The target was the POTRA domain of the cell division protein DivIB from Pediococcus pentosaceus: SRVQKFSVSGNKRVSTAKILKNVSIKKNDVILTSIFKEGKFENNLLKKNTDIKDATVSISWSGKVKIKVKEN

The starting binder was an antibody Fv: VH: QVQLVQSGAEVKKPGASVKVSCKASGYDHDFLQFNWVRQAPRQGLEWMGMIELNGGFKRYAQKFKDRVTMTRDTSTSTVYMELSSLRSEDTAVYYCARFPLEYIPDEEDYWGQGTLVTVSS VL: DIVMTQTPLSLSVTPGQPASISCRSSESLLLGNGDYGLYWYLHKPGQPPQLLIYLGSNRASGVPDRFSGSGSGTDFTLKISRVEAEDVGVYYCMQHGTDYGTFGGGTKVEIK

Modelled complex:
């Protein structure tokens, strides 16, 4: 019932490390509260990375966080 | 458990290129970040650059950016560092490493065993 | 590029005595979550560097509690409360925020 791992795709000019830092989701965060904040995490990422045009954050009950971005 | 295994020692002549490999195993994240660090005799550690296995993001230290190329093979979980136009001062032990990841609470780092590259005429 | 400056360049320490190594960065190393992207390594010839301190002040697994890191902003310190024979080597600070690394010049610690 906690965040266990991340998958990041769509980035080429923005590092995966920077995206993970700026999305503000951590390993072991509680899934139940995190799942209802997907839009907030997407907004955090867009605010902090002007090179990112669009972002989708999906959190599964299995604890996998999928982050897909489109760069400018 | 994560292991980083590097290719063997190399002897090169000035002006040649060298390509060092680093294969990761035992890694369970979808995301792998590899850093290349070298140490020449009687010198400090120098960060050369990094490459992400997924997506291929790269960043090179300014000192090396005109001579270094980092590439990856996602099917074998292997990254490569190629240094061209070799000079005698490029004689060094070259390491690949994964530094601790602050956004995933993970206090471990992982280093390859090092690859000695000797540049001599 | 971020410049990392270590002082002193070398230390000669009587066994059992404290040692202190300073590291200064040309820019703040503060990360978004309040941690610092500052790491301390011990490097002995013939071995890969050994991580001692991560994110400014956290001791890495298996590192004795005589090692401690502190500091903030641009100024960081590694302290060894009682230097032992196995602590001999070259100590490096390193900054690594997300996608960019820089090592300090190193501090050689030896027993006198």
């Amino acid at each position: 019932s906690r965040v266990q791992k991340f998958s990041v795709s769509g980035n080429k000019r923005v590092s995966t490390a920077k995206i993970l830092k700026n999305v503000s989701i951590k390993k072991n965060d509680v899934i139940l509260t995190s799942i209802f904040k997907e839009g907030k995490f997407e907004n955090n990422l867009l605010k902090k990375n002007t090179d990112i045009k669009d972002a989708t954050v999906s959190i599964s009950w299995s604890g996998k966080v999928k982050i897909k971005v489109k760069e400018n | 458990q994560v292991q980083l295994v590097q290719s063997g020692a190399e002897v090169k002549k000035p002006g040649a290129s060298v390509k060092v490999s680093c294969k990761a195993s035992g890694y369970d994240h979808d995301f792998l970040q590899f850093n290349w660090v070298r140490q020449a005799p009687r010198q400090g550690l120098e960060w050369m650059g990094m490459i992400e296995l997924n997506g291929g993001f790269k960043r090179y230290a300014q000192k090396f950016k005109d001579r270094v190329t980092m590439t990856r093979d996602t099917s074998t979980s292997t990254v490569y560092m190629e240094l061209s136009s070799l000079r005698s001062e490029d004689t060094a032990v070259y390491y690949c490493a994964r530094f601790p990841l602050e956004y995933i609470p993970d206090e471990e780092d992982y280093w390859g065993q090092g690859t000695l590259v000797t540049v001599s005429s | 590029d971020i410049v990392m400056t270590q002082t002193p360049l070398s230390l000669s320490v009587t066994p059992g005595q404290p040692a202190s190594i300073s590291c200064r960065s040309s820019e703040s190393l503060l990360l978004g979550n309040g941690d610092y992207g500052l790491y301390w390594y011990l490097h002995k010839p013939g071995q890969p560097p050994q991580l001692l301190i991560y994110l400014g002040s956290n001791r890495a697994s298996g590192v004795p509690d005589r090692f401690s890191g502190s500091g903030s902003g641009t100024d960081f310190t590694l302290k060894i409360s009682r230097v032992e024979a196995e602590d001999v080597g070259v100590y490096y600070c390193m900054q690594h925020g997300t996608d960019y690394g820089t090592f300090g010049g190193g501090t050689k610690v030896e027993i006198k």

Binder residues are marked HC (heavy chain) or LC (light chain) and numbered sequentially along each chain, not by an antibody scheme. All structures and rankings here were predicted, and none was checked by experiment.

The site comprised a target helix (T16, A17, L20, K21), a strand (K5 to V8) and nearby lysine-rich loops. At the start, HC F31, E52 and Y103 met the helix, HC F57 lay along target R13 to S15, and HC I104 and P105 touched target F6 and K27, respectively. LC T98 rested against target K21, and LC D99 hydrogen-bonded to target S15.

## Mutant 1: HC F31Y + P105Y

HC F31Y + P105Y ranked higher than the start and was carried forward. In CDR-H1, HC Y31 reached target L20 as well as T16. In CDR-H3, HC Y105 only grazed target K27, but neighbouring HC I104 gained a backbone hydrogen bond to that lysine. HC D28 also met target K5. Removing proline may have freed the loop, though the pairing left the credit unassigned.

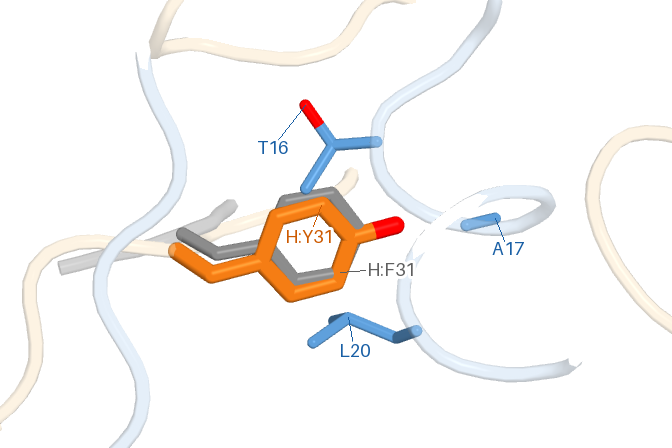
HC F31Y beside target T16, A17 and L20, with the old side chain gray, the new one orange and target residues blue. Each close-up shows one of several predicted models, with close polar atoms joined by dashes; some don't hold up in repeat predictions, and the text doesn't count them.

## Mutant 2: HC Y31M

HC Y31M ranked about level with the best design so far and was not kept. Methionine gave up the ring's contacts with target T16 and L20, while HC D28 formed a salt bridge with target K5. Either these changes cancelled or tyrosine had contributed little overall.

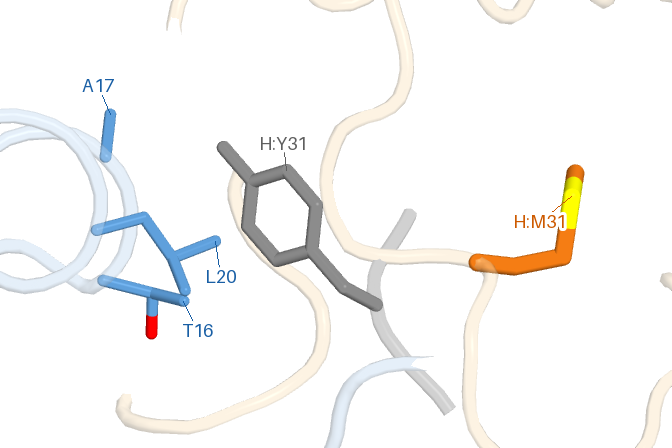
HC Y31M near target T16, A17 and L20.

## Mutant 3: HC D28A + Y105H

The ranking hardly moved with HC D28A + Y105H, so neither mutation was retained. Alanine lost the contact with target K5, and histidine settled against target K26 where tyrosine had brushed K27.

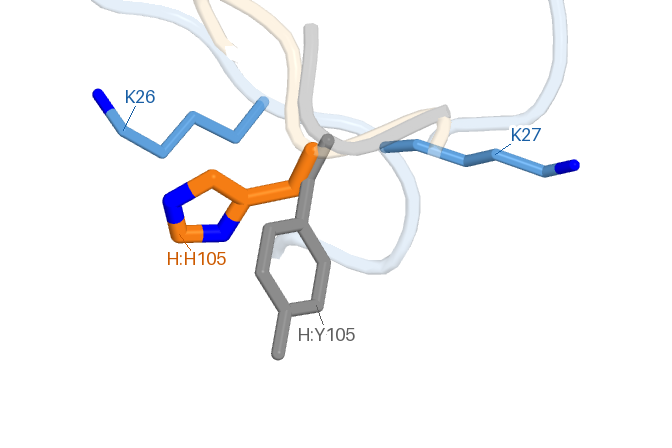
HC Y105H with target K26 and K27.

## Mutant 4: HC E52L

HC E52L ranked far lower. This CDR-H2 glutamate had hydrogen-bonded to target T16 and to the backbone of T16 and A17. A carboxylate suits the exposed amide groups at the start of a helix, whereas leucine's side chain cannot accept hydrogen bonds. That probably explains the drop, although the mutant could not be placed reliably on the target.

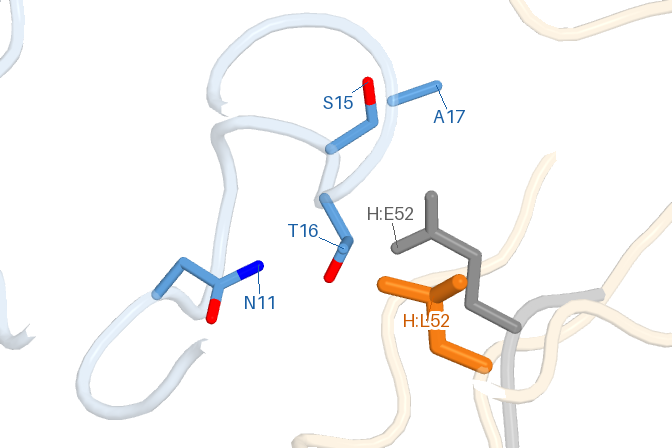
HC E52L amid target N11, S15, T16 and A17.

## Mutant 5: HC I104M

HC I104M left the ranking essentially unchanged, and isoleucine stayed. Methionine still covered target F6 and L20, but the backbone bond to target K27 disappeared, as did CDR-H1 contacts with target K5, S7 and K64. Preserving the hydrophobic contact may have been enough.

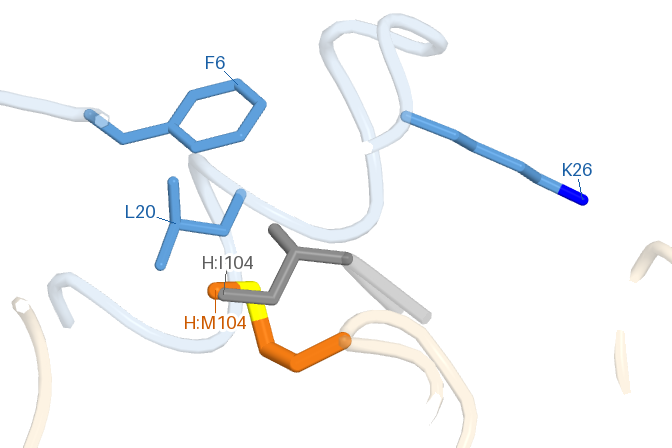
HC I104M beside target F6, L20 and K26.

## Mutant 6: HC H29D + Y105K

HC H29D + Y105K roughly tied with the best design so far and was set aside. Aspartate, like histidine, only skimmed the target around F6, while lysine leaned on target K26. Salt bridges appeared from HC D28 to target K5 and from HC D106 to target K27, without a net benefit.

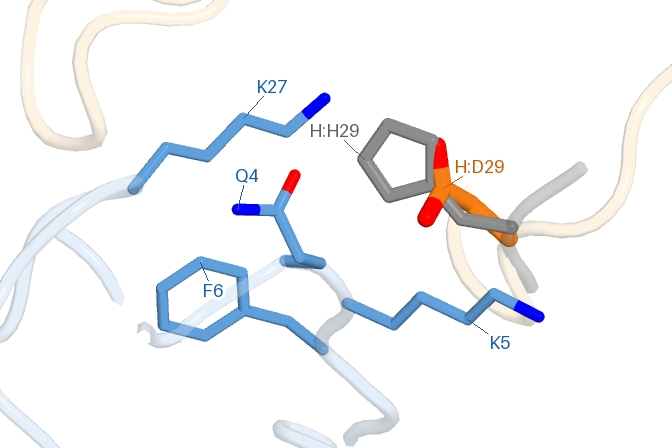
HC H29D near target Q4, K5, F6 and K27.

## Mutant 7: HC D28E

With HC D28E the design ranked higher and became the best so far. Aspartate had rested against target K5, whereas glutamate lightly touched both K5 and K27. A longer acidic side chain might sit more favorably between two lysines, but such faint contacts do not establish the reason.

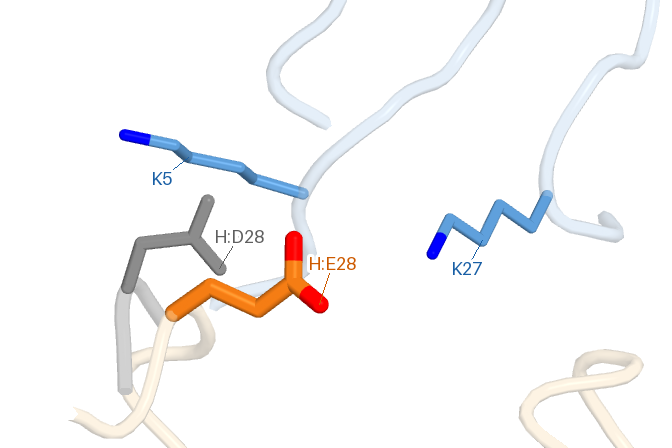
HC D28E with target K5 and K27.

## Mutant 8: HC Y31F

HC Y31F, a return to the starting residue, ranked higher and was kept. Phenylalanine added target F6 and V8 to the contacts with T16 and L20, and HC H29 closed in on target F6. Some contacts with target A17 and K21 were lost elsewhere. Without its hydroxyl, the ring probably fitted the largely nonpolar surface between strand and helix better.

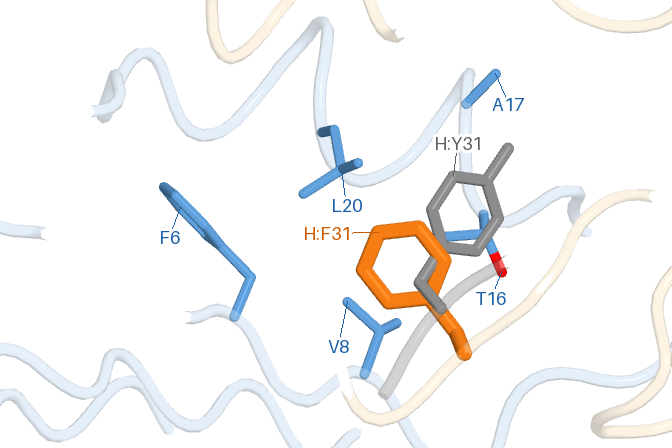
HC Y31F among target F6, V8, T16, A17 and L20.

## Mutant 9: HC Y105H

On its own, HC Y105H ranked about the same and was not adopted. Tyrosine by now lay against target K26, and histidine did likewise, suggesting that either ring could serve.

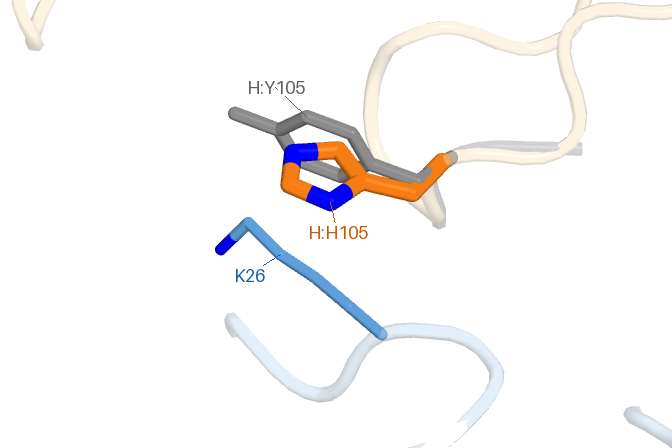
HC Y105H next to target K26.

## Mutant 10: HC D106F

A much lower ranking followed HC D106F. Aspartate had formed a salt bridge with target K27, but phenylalanine found no lasting partner. The bridge from HC E28 to the same lysine also went, along with the hydrogen bond from HC H29 to target F6. Charge pairing at this loop appeared to matter.

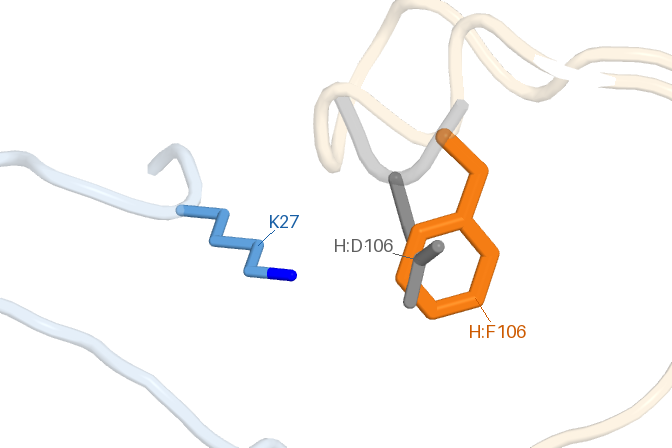
HC D106F and target K27.

## Mutant 11: HC G55S

HC G55S ranked higher and joined the best design so far. This CDR-H2 glycine had scarcely reached target N11 and K12, while serine sat against N11. HC E52 and Y103 regained their contacts with target A17, though HC F31 lost target V8. A small side chain may have filled a gap or steadied the loop.

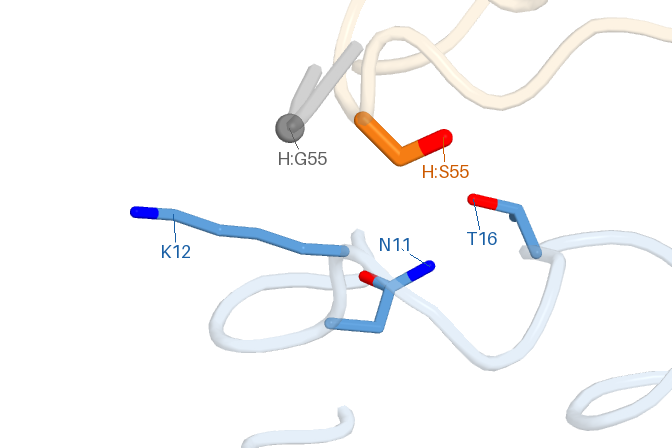
HC G55S near target N11, K12 and T16.

## Mutant 12: HC E52S + Y103W

The pair HC E52S + Y103W ranked far lower, and the prediction gave no dependable arrangement of the complex. Serine was probably too short to reproduce glutamate's bonds to target T16 and A17. Tryptophan may also have crowded target A17, L20 and K21, where tyrosine had fitted. The two effects could not be separated.

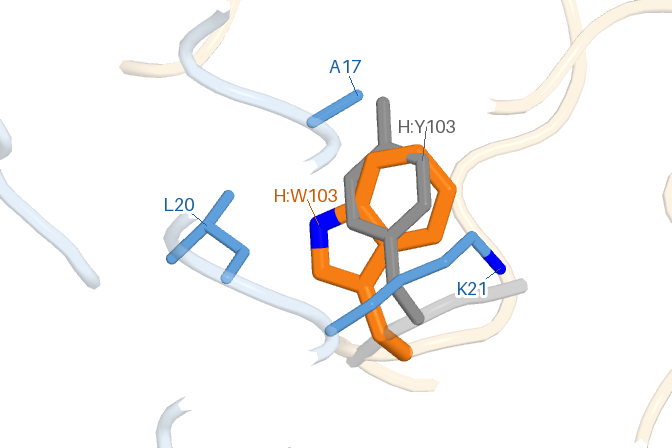
HC Y103W beside target A17, L20 and K21.

## Mutant 13: HC Y103D

HC Y103D ranked much lower than the best design so far. Aspartate exchanged the ring's contacts with target A17, L20 and K21 for a salt bridge with target K26. HC H29, D30 and N54 also lost their hydrogen bonds to the target strand's backbone. The new charge pair was apparently a poor substitute for covering the helix.

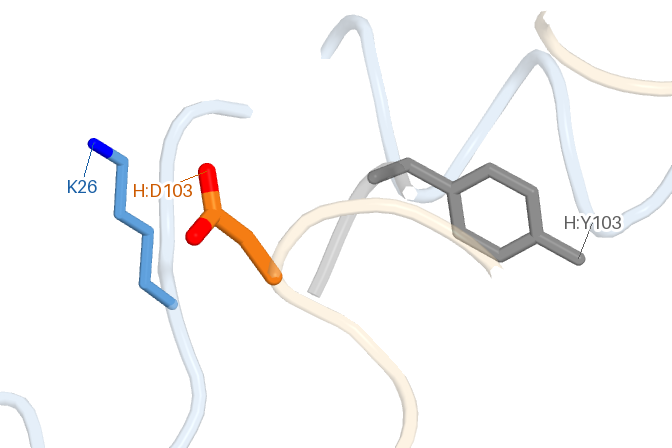
HC Y103D with target K26, the old binder superimposed on the new pose.

## Mutant 14: HC D106R

Reversing a charge with HC D106R gave a lower ranking. The salt bridge to target K27 vanished, and arginine made no consistent contact. The backbone bond to that lysine passed from HC I104 to HC Y103. Together with the phenylalanine mutant, this suggested a preference for an acid here.

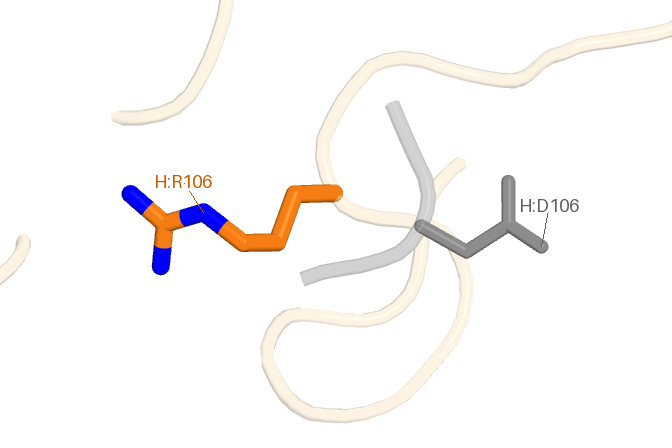
HC D106R, with the old binder superimposed on the new pose and no target residue close enough to draw.

## Mutant 15: HC L53P + Y105P

HC L53P + Y105P ranked far lower. Neither residue at HC 53 held a steady contact, and HC P105 touched target K27 in place of K26. The binder shifted, and HC H29 and D30 lost their bonds to the backbone of target F6. Proline restricts the backbone, so either mutation could have distorted its loop.

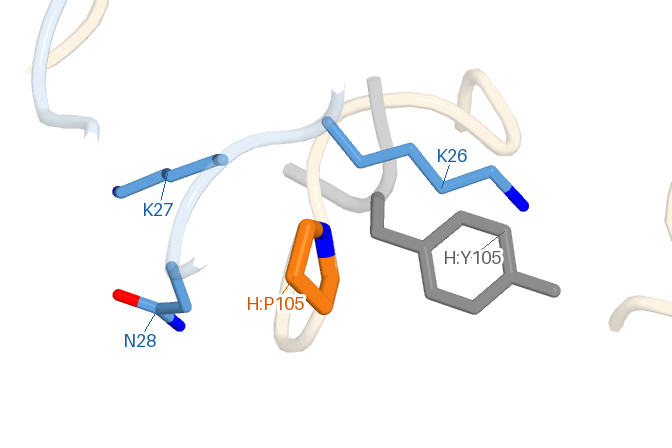
HC Y105P near target K26, K27 and N28.

## Mutant 16: HC I104V

The conservative mutation HC I104V ranked lower. Valine kept target L20 but lost target F6 and the backbone bond to K27. Methionine had lost that bond too without a penalty, so failing to reach target F6 was the likelier cause.

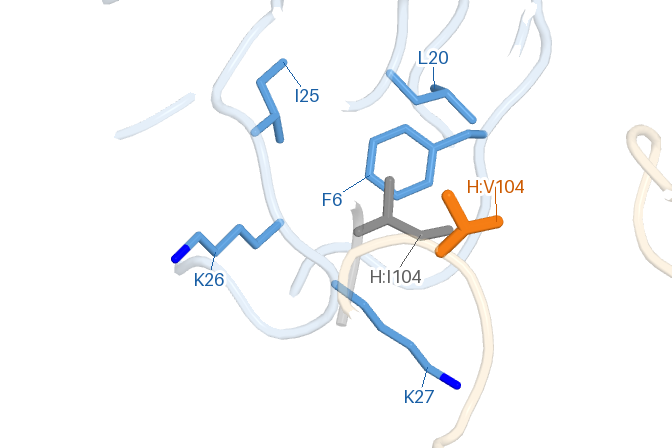
HC I104V among target F6, L20, I25, K26 and K27.

## The final design

The best design overall was mutant 11, which differed from the start by HC D28E + G55S + P105Y. It ranked far higher than the start and had a confidently predicted interface.

Its sequence was: VH: QVQLVQSGAEVKKPGASVKVSCKASGYEHDFLQFNWVRQAPRQGLEWMGMIELNSGFKRYAQKFKDRVTMTRDTSTSTVYMELSSLRSEDTAVYYCARFPLEYIYDEEDYWGQGTLVTVSS VL: DIVMTQTPLSLSVTPGQPASISCRSSESLLLGNGDYGLYWYLHKPGQPPQLLIYLGSNRASGVPDRFSGSGSGTDFTLKISRVEAEDVGVYYCMQHGTDYGTFGGGTKVEIK

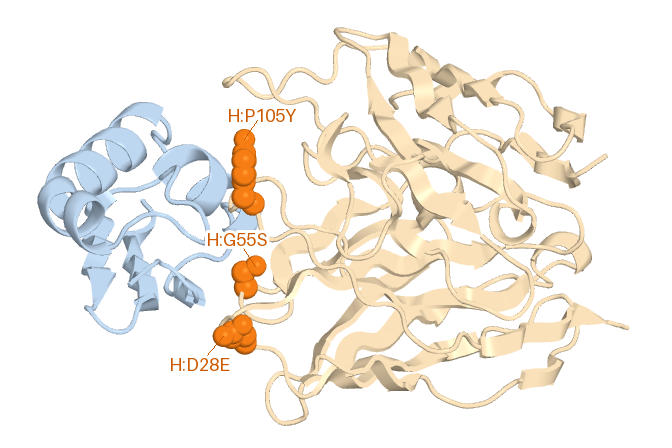
The final complex, with the target pale blue, the binder pale orange and side chains that differ from the start as orange spheres.

The predictions favored a heavy chain that engaged helix, strand and loop together. At the helix, this meant glutamate at HC 52 to bond with target T16 and A17, and tyrosine at HC 103 to cover target A17, L20 and K21. Target F6 and L20 called for hydrophobic groups spanning both: phenylalanine at HC 31, and isoleucine or methionine at HC 104. HC H29, D30 and N54 hydrogen-bonded to the strand's backbone, while HC D30 and D106 paired with target K64 and K27, respectively.

At the edges, glutamate was preferred at HC 28 and serine at HC 55, and HC 105 accepted tyrosine or histidine. The rankings argued against removing the acids at HC 52 or 106, trading the HC 103 ring for an acid, shortening HC 104, or placing prolines at HC 53 and 105 together.